Substitutions in a minibinder modelled against a Protofrankia cupin

The target was the Cupin 2 conserved barrel domain protein from Protofrankia.

Target sequence: MHVSVTAGTALPHDVEATLVRQGLRPYRWSAGPGEIFDEHTHAQHKVLFCVNGKIIFRVGGTDWPMRPGDRLDLPANTRHEAIAGPAGATCVEAFLPATGPQPGDVSV

Starting binder sequence: MILSDEEFFSLFRKIAKKMTGKSDKAIEKKIEKNKKEIRDYFDSGSADPNKYIEVLREAVQIFFFPR

Here is the predicted structure of the unmutated complex.
Amino acid sequence: MHVSVTAGTALPHDVEATLVRQGLRPYRWSAGPGEIFDEHTHAQHKVLFCVNGKIIFRVGGTDWPMRPGDRLDLPANTRHEAIAGPAGATCVEAFLPATGPQPGDVSV
Amino acid sequence: MILSDEEFFSLFRKIAKKMTGKSDKAIEKKIEKNKKEIRDYFDSGSADPNKYIEVLREAVQIFFFPR
Repeated sequence: MHVSVTAGTALPHDVEATLVRQGLRPYRWSAGPGEIFDEHTHAQHKVLFCVNGKIIFRVGGTDWPMRPGDRLDLPANTRHEAIAGPAGATCVEAFLPATGPQPGDVSV
Repeated sequence: MILSDEEFFSLFRKIAKKMTGKSDKAIEKKIEKNKKEIRDYFDSGSADPNKYIEVLREAVQIFFFPR
């Protein structure tokens, strides 16, 4: 499985509620202008939605820019870093459990 | 099964120490700053006891590591 950004459709009114109905634990966060997220990994697949602003994820030297409506899939143990755009960004993310919803089961 | 705050944060501290290697003082400071949000994350989904360790690791990832 590889990192991907799926170009957005209109986001639902309540992204968090939609993810909860699909069996996930959503977490909403905001980044300030130009805020940097240092390179790291995490053990679970992360699905992340940009809901406001802009943010760029860098994976293996490739930039994955995100605008509101875009979805990022970060496979388990994928080394990545990120930088928020000049007006910041707001995102909603969820980790996929080891048993439970698969990436193809998640939609908003 | 629902964990009390005492039970939850006892487990959370152990996992945070293992994952981060930070001092007890640094971990307590982070917990104090984010206590409600950490518990709310855990409580936002299934109460399946077989998944508690996985969800605790998710919470440590969210509150102690970059996005």

All structures and effects described here were obtained by computation, and none was measured experimentally.

Step 1 changed S to A at position 46 and R to G at position 67, both in binder loops, and predicted affinity was higher. A46 kept the backbone hydrogen bond to target R25. The terminal glycine gave up the arginine's packing against target W29 and F37, but its backbone still bonded to target K46 and H80 and now reached H40. Binder F65 also engaged target H40, while binder E37 lost its hold on target Y27. A smaller terminus may have seated the tail better, although neither substitution was tested alone. This variant became the incumbent, the best design so far and the basis for further substitutions.

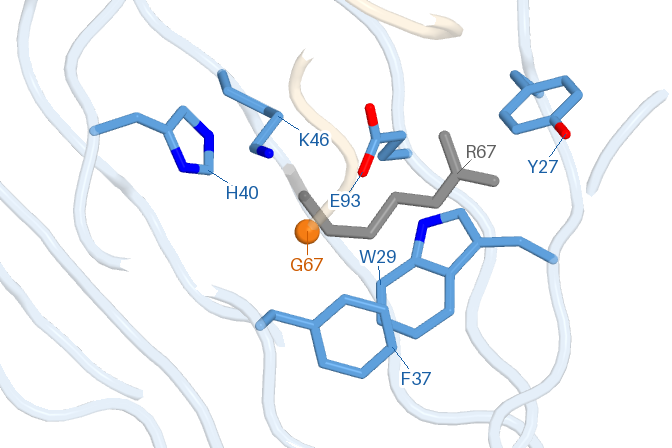
R to G at position 67 near target W29, F37, H40 and K46, with the old side chain gray, the new one orange and target residues blue. Only one of the repeated predictions is pictured each time, with dashes for its possible hydrogen bonds; the discussion ignores those that don't recur across predictions.

Step 2 replaced K with T at position 51 and E with L at position 54, in helix 3. Predicted binding was unchanged. K51 had only grazed target T99, E54 had hydrogen bonded to target Q44, and neither replacement made a steady contact. Those interactions apparently mattered little, and the incumbent was kept.

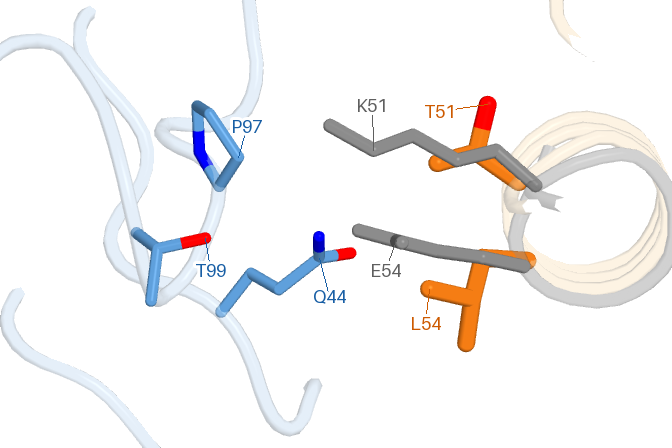
K to T at position 51 and E to L at position 54, with target Q44, P97 and T99.

In step 3, E to P at position 37 was predicted to be tolerated but brought no gain, so it was not adopted. The glutamate's faint contact with target Y27 disappeared. Proline usually disturbs helices, yet the calculation showed no clear cost at this point in helix 2.

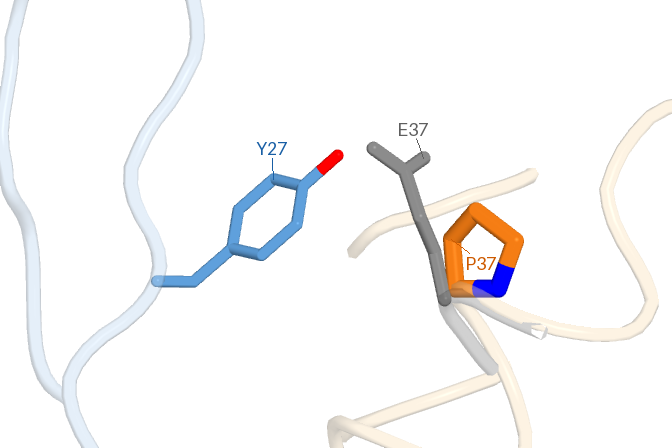
E to P at position 37, beside target Y27.

Step 4 combined Y to M at position 41 with F to A at position 65. The pair gave a large predicted loss and was discarded, with no reliable binding mode found. Y41 in helix 2 had rested against target R25 and Y27, and F65 in the tail against target H40. Removing aromatic rings from two separate patches plausibly left too little to anchor the binder.

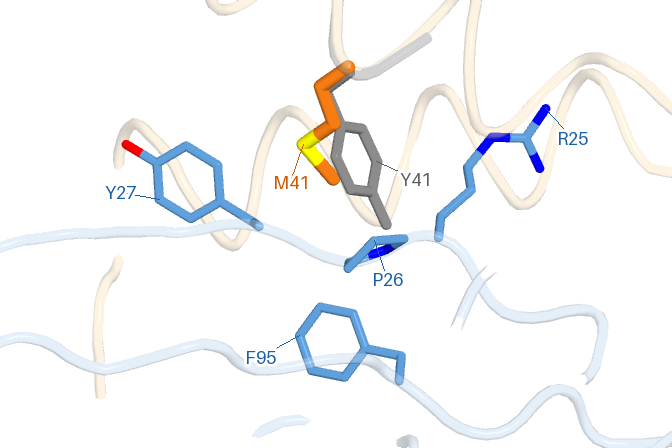
Y to M at position 41, overlaid on the incumbent's pose, with target R25, P26, Y27 and F95.

Step 5 introduced G to Y at position 45 and A to I at position 46, which the calculation favored. At the end of helix 2, glycine had hardly reached target R25, whereas tyrosine lay against R25 and P26 and hydrogen bonded to the P26 backbone. Binder residues 42 and 46 lost their backbone bonds to R25, but binder Y41 bonded to its backbone and binder E54 formed a salt bridge with it. Since I46 made no steady contact, the new ring was the likelier source of the gain. Both substitutions were carried forward.

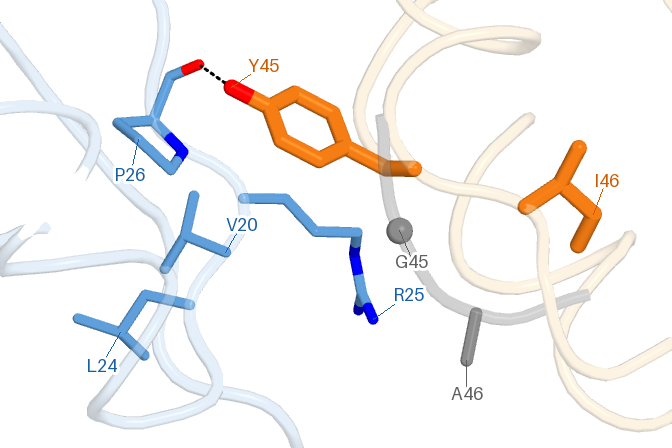
G to Y at position 45 and A to I at position 46, with target V20, L24, R25 and P26.

Step 6 made four substitutions: E to K at position 37, I to A at position 46, E to N at position 58 and F to Y at position 65. Predicted binding was improved, and all four entered the incumbent. K37 only brushed target Y27, A46 stayed clear of the target, and Y65 preserved the contacts with target H40. In helix 3, E58 had made a salt bridge to target R25, a hydrogen bond to Q44 and a contact with F95, all of which N58 scarcely touched. Binder K51 also came near the like charge of R25. These contacts did not explain the improvement.

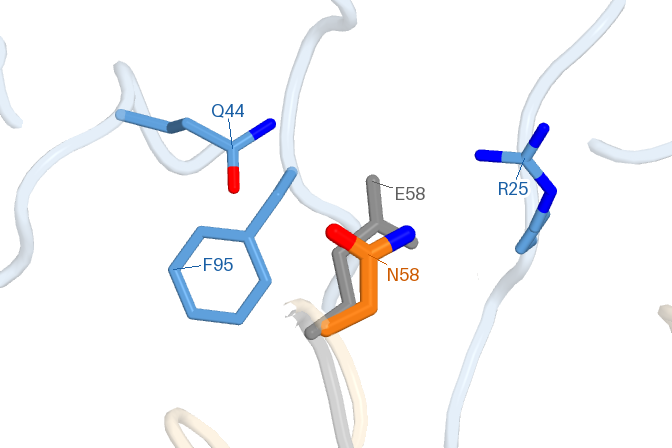
E to N at position 58, with target R25, Q44 and F95.

In step 7, Q to M at position 61 and G to P at position 67 were strongly disfavored by the calculation and were dropped. Methionine in helix 3 lost the hydrogen bond to target H42 and lay against Q44 and F95. Proline contacted target W29, F37 and F57, but the terminal backbone bonds to K46 and H80 vanished, and binder Y65 left target H40. The added nonpolar contact apparently could not make up for the displaced polar interactions.

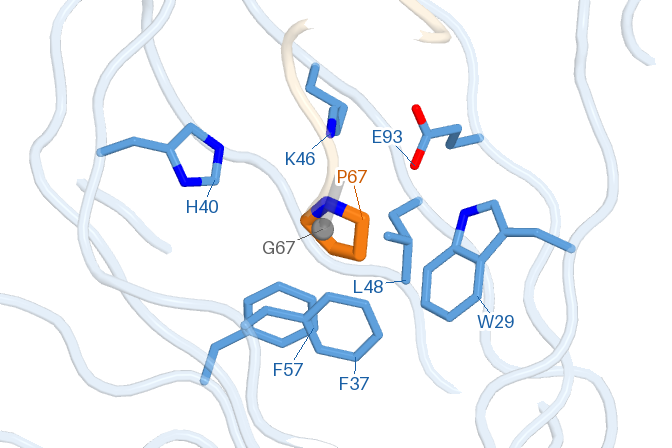
G to P at position 67, with target W29, F37, H40, K46 and F57.

Step 8 tested Y to W at position 41 and N to Y at position 58. Predicted affinity was much lower, and the incumbent stood. Tryptophan still covered target R25 and Y27, but its hydrogen bond went to the backbone of P26 instead of R25. Y58 leaned on target Q44 and F95, and binder E54 no longer packed against R25. The larger rings may have crowded the arrangement around that arginine.

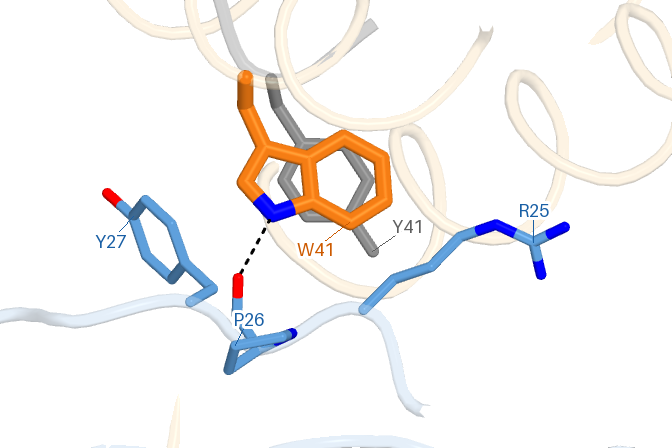
Y to W at position 41, with target R25, P26 and Y27.

Step 9, K to L at position 51, left predicted binding unchanged and was not retained. Leucine removed the positive charge near target R25 and made no steady contact of its own, suggesting that any repulsion had been minor.

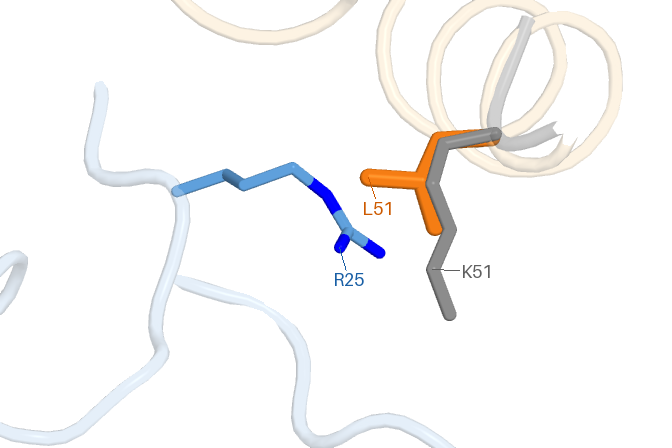
K to L at position 51, near target R25.

Step 10 combined Y to N at position 41, K to Q at position 51, Q to M at position 61 and F to I at position 63. The set was predicted to be highly damaging and was rejected. N41 lost the tyrosine's contacts with target R25 and Y27, I63 lost the phenylalanine's contact with Y27, and M61 made no hydrogen bond to target H42. The salt bridge from binder E54 also broke. New bonds from binder Q51 to R25 and binder K37 to Y27 seemed poor substitutes.

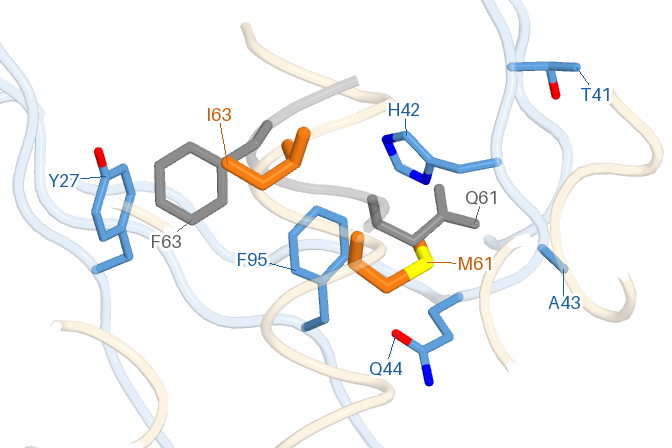
Q to M at position 61 and F to I at position 63, with target Y27, H42, Q44 and F95.

Step 11 changed only Y to A at position 41, producing a large predicted loss, and the tyrosine was kept. The variant could not be placed on the target with confidence. A methyl group can neither span target R25 and Y27 nor replace the hydrogen bond to the R25 backbone. This result isolated Y41 as important and suggested that its replacement had contributed in steps 4, 8 and 10.

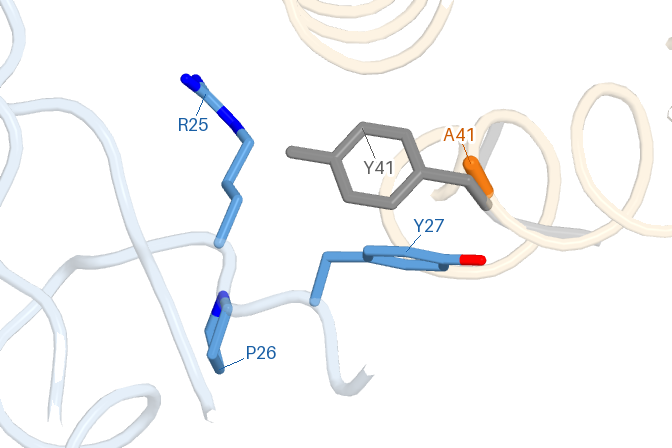
Y to A at position 41, overlaid on the incumbent's pose, with target R25, P26 and Y27.

In step 12, Y to E at position 45 and Q to E at position 61 sharply reduced predicted binding and were set aside. No dependable complex emerged. The first removed the ring lying on target R25 and P26, and the second put a charge where a neutral amide had met target H42 and F95. Either could have been responsible.

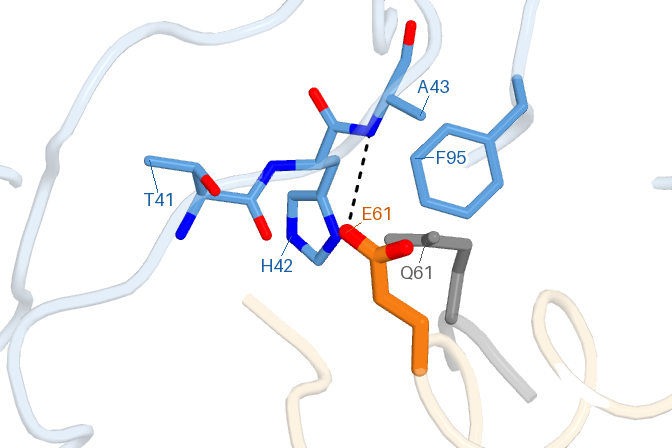
Q to E at position 61, with target T41, H42, A43 and F95.

Step 13 introduced K to V at position 37, E to D at position 54, F to G at position 63 and P to Y at position 66. The calculation strongly disfavored the set, which gave no credible pose and was not kept. K37 had been marginal, but E54 had paired with target R25, F63 had contacted target Y27, and P66 had rested on target F37. Glycine may also have loosened helix 3, though the causes could not be separated.

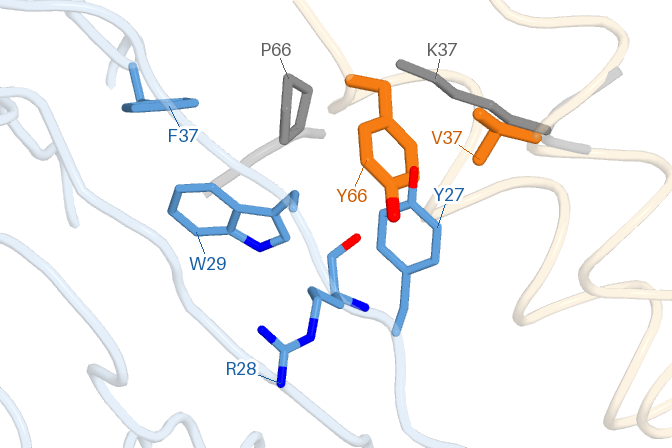
P to Y at position 66 and K to V at position 37, overlaid on the incumbent's pose, with target Y27, W29 and F37.

In step 14, A to S at position 47 and Y to F at position 65 were predicted to be tolerated, without displacing the incumbent. Loop residue 47 made no steady contact in either form. F65 reproduced the packing and backbone bond to target H40, so the tyrosine hydroxyl appeared dispensable.

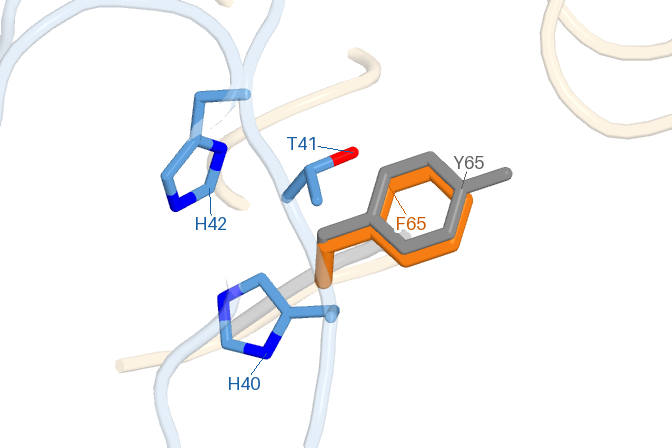
Y to F at position 65, with target H40, T41 and H42.

Step 15 changed V to L at position 55 and F to L at position 63, both in helix 3. Predicted affinity was lower, and neither was adopted. L55 touched target R25 as valine had, but L63 did not hold target Y27, and binder I62 lost contact with target F95. Weaker packing against these aromatic residues was a plausible cause.

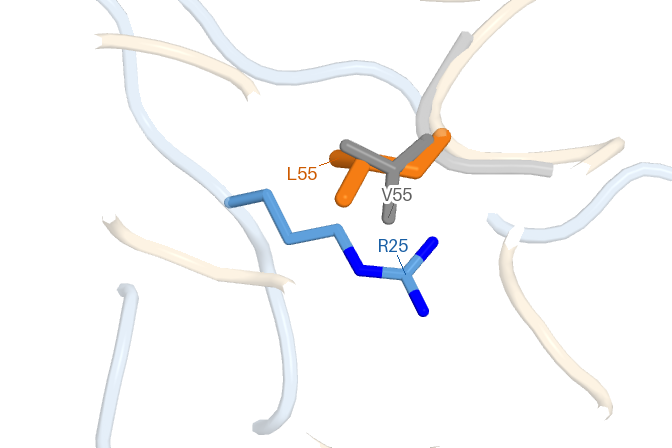
V to L at position 55, beside target R25.

Step 16 paired E to D at position 54 with P to N at position 66, for a large predicted loss that left the incumbent in place. The shorter aspartate barely reached target R25, forfeiting the salt bridge. N66 still contacted target F37 but lacked proline's rigidity. Because leucine at position 54 had been tolerated in step 2, before that bridge formed, any need for glutamate probably depended on its surroundings.

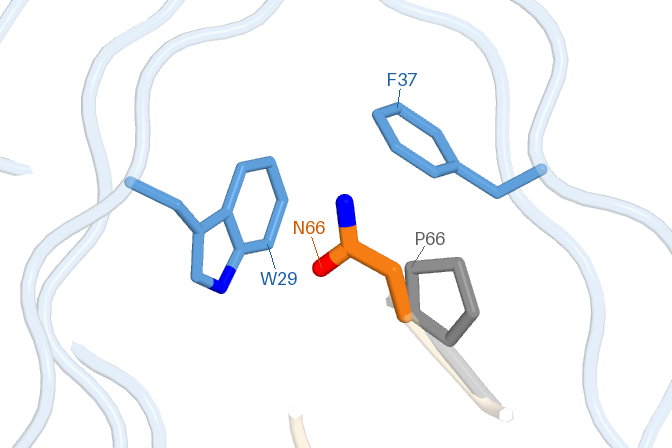
P to N at position 66, with target W29 and F37.

In step 17, I to Q at position 62 and G to A at position 67 were predicted to be very damaging and were discarded. The binding mode became uncertain. Glutamine put a polar group where isoleucine had packed against target Y27 and F95. Alanine may also have hindered the terminal backbone bonds to target K46 and H80.

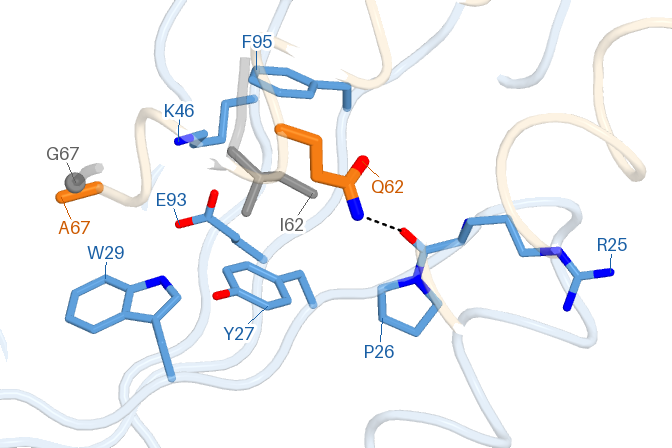
I to Q at position 62 and G to A at position 67, with target Y27, K46, E93 and F95.

Step 18, F to L at position 8, was predicted to be advantageous and was carried forward. Neither residue at this site in helix 1 made steady contact with the target. The effect may have arisen indirectly through the binder's own packing, but the interface contacts offered no explanation.

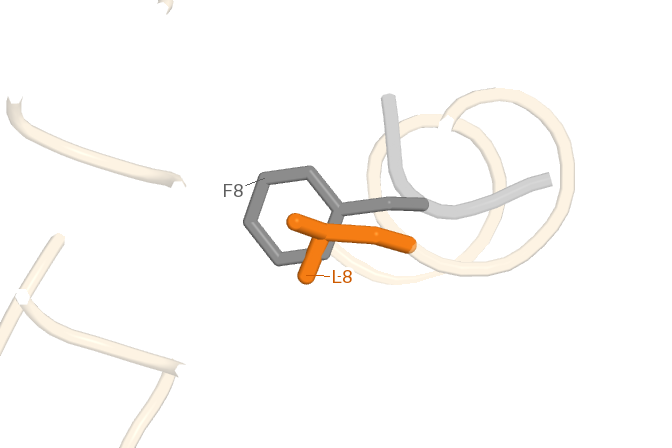
F to L at position 8, with no target residue near enough to be drawn.

Step 19 changed I to V at position 62 and F to A at position 63. Predicted binding was reduced, and the incumbent was retained. Valine kept the contact with target Y27 but not F95, alanine lost Y27, and binder Y65 lost its backbone bond to target H40. The smaller side chains probably underfilled the aromatic patch.

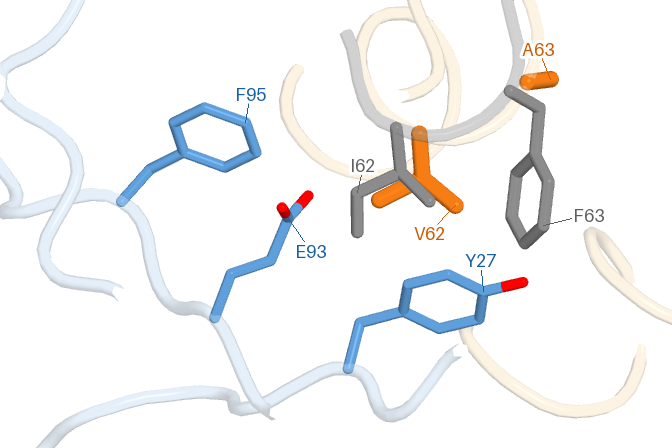
I to V at position 62 and F to A at position 63, with target Y27, E93 and F95.

The best design overall came from step 18, with a confidently modelled interface and a predicted affinity far above that of the start. It carried F to L at position 8, E to K at position 37, G to Y at position 45, S to A at position 46, E to N at position 58, F to Y at position 65 and R to G at position 67.

Final binder sequence: MILSDEELFSLFRKIAKKMTGKSDKAIEKKIEKNKKKIRDYFDSYAADPNKYIEVLRNAVQIFFYPG

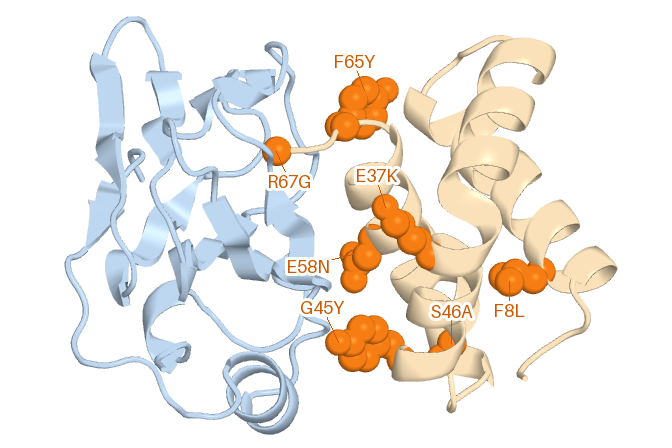
The final complex, with the target pale blue, the binder pale orange and side chains differing from the start as orange spheres.

The predictions favored a binder that covered target R25, P26 and Y27 with tyrosines at positions 41 and 45, each also bonding to the target backbone, supported by E54 and V55 against R25. In helix 3, they favored a neutral amide at position 61 near target H42, isoleucine at 62 against target Y27 and F95, and phenylalanine at 63 against Y27. In the tail, they favored phenylalanine or tyrosine at 65 on target H40, proline at 66 on target F37, and glycine at 67 with its backbone bonded to target K46 and H80. Binder positions 37, 47 and 51 were permissive. Changes to avoid included removing the ring at 41, shrinking 62 and 63, shortening E54, and adding bulk at 58 or 67, although only the first was tested in isolation.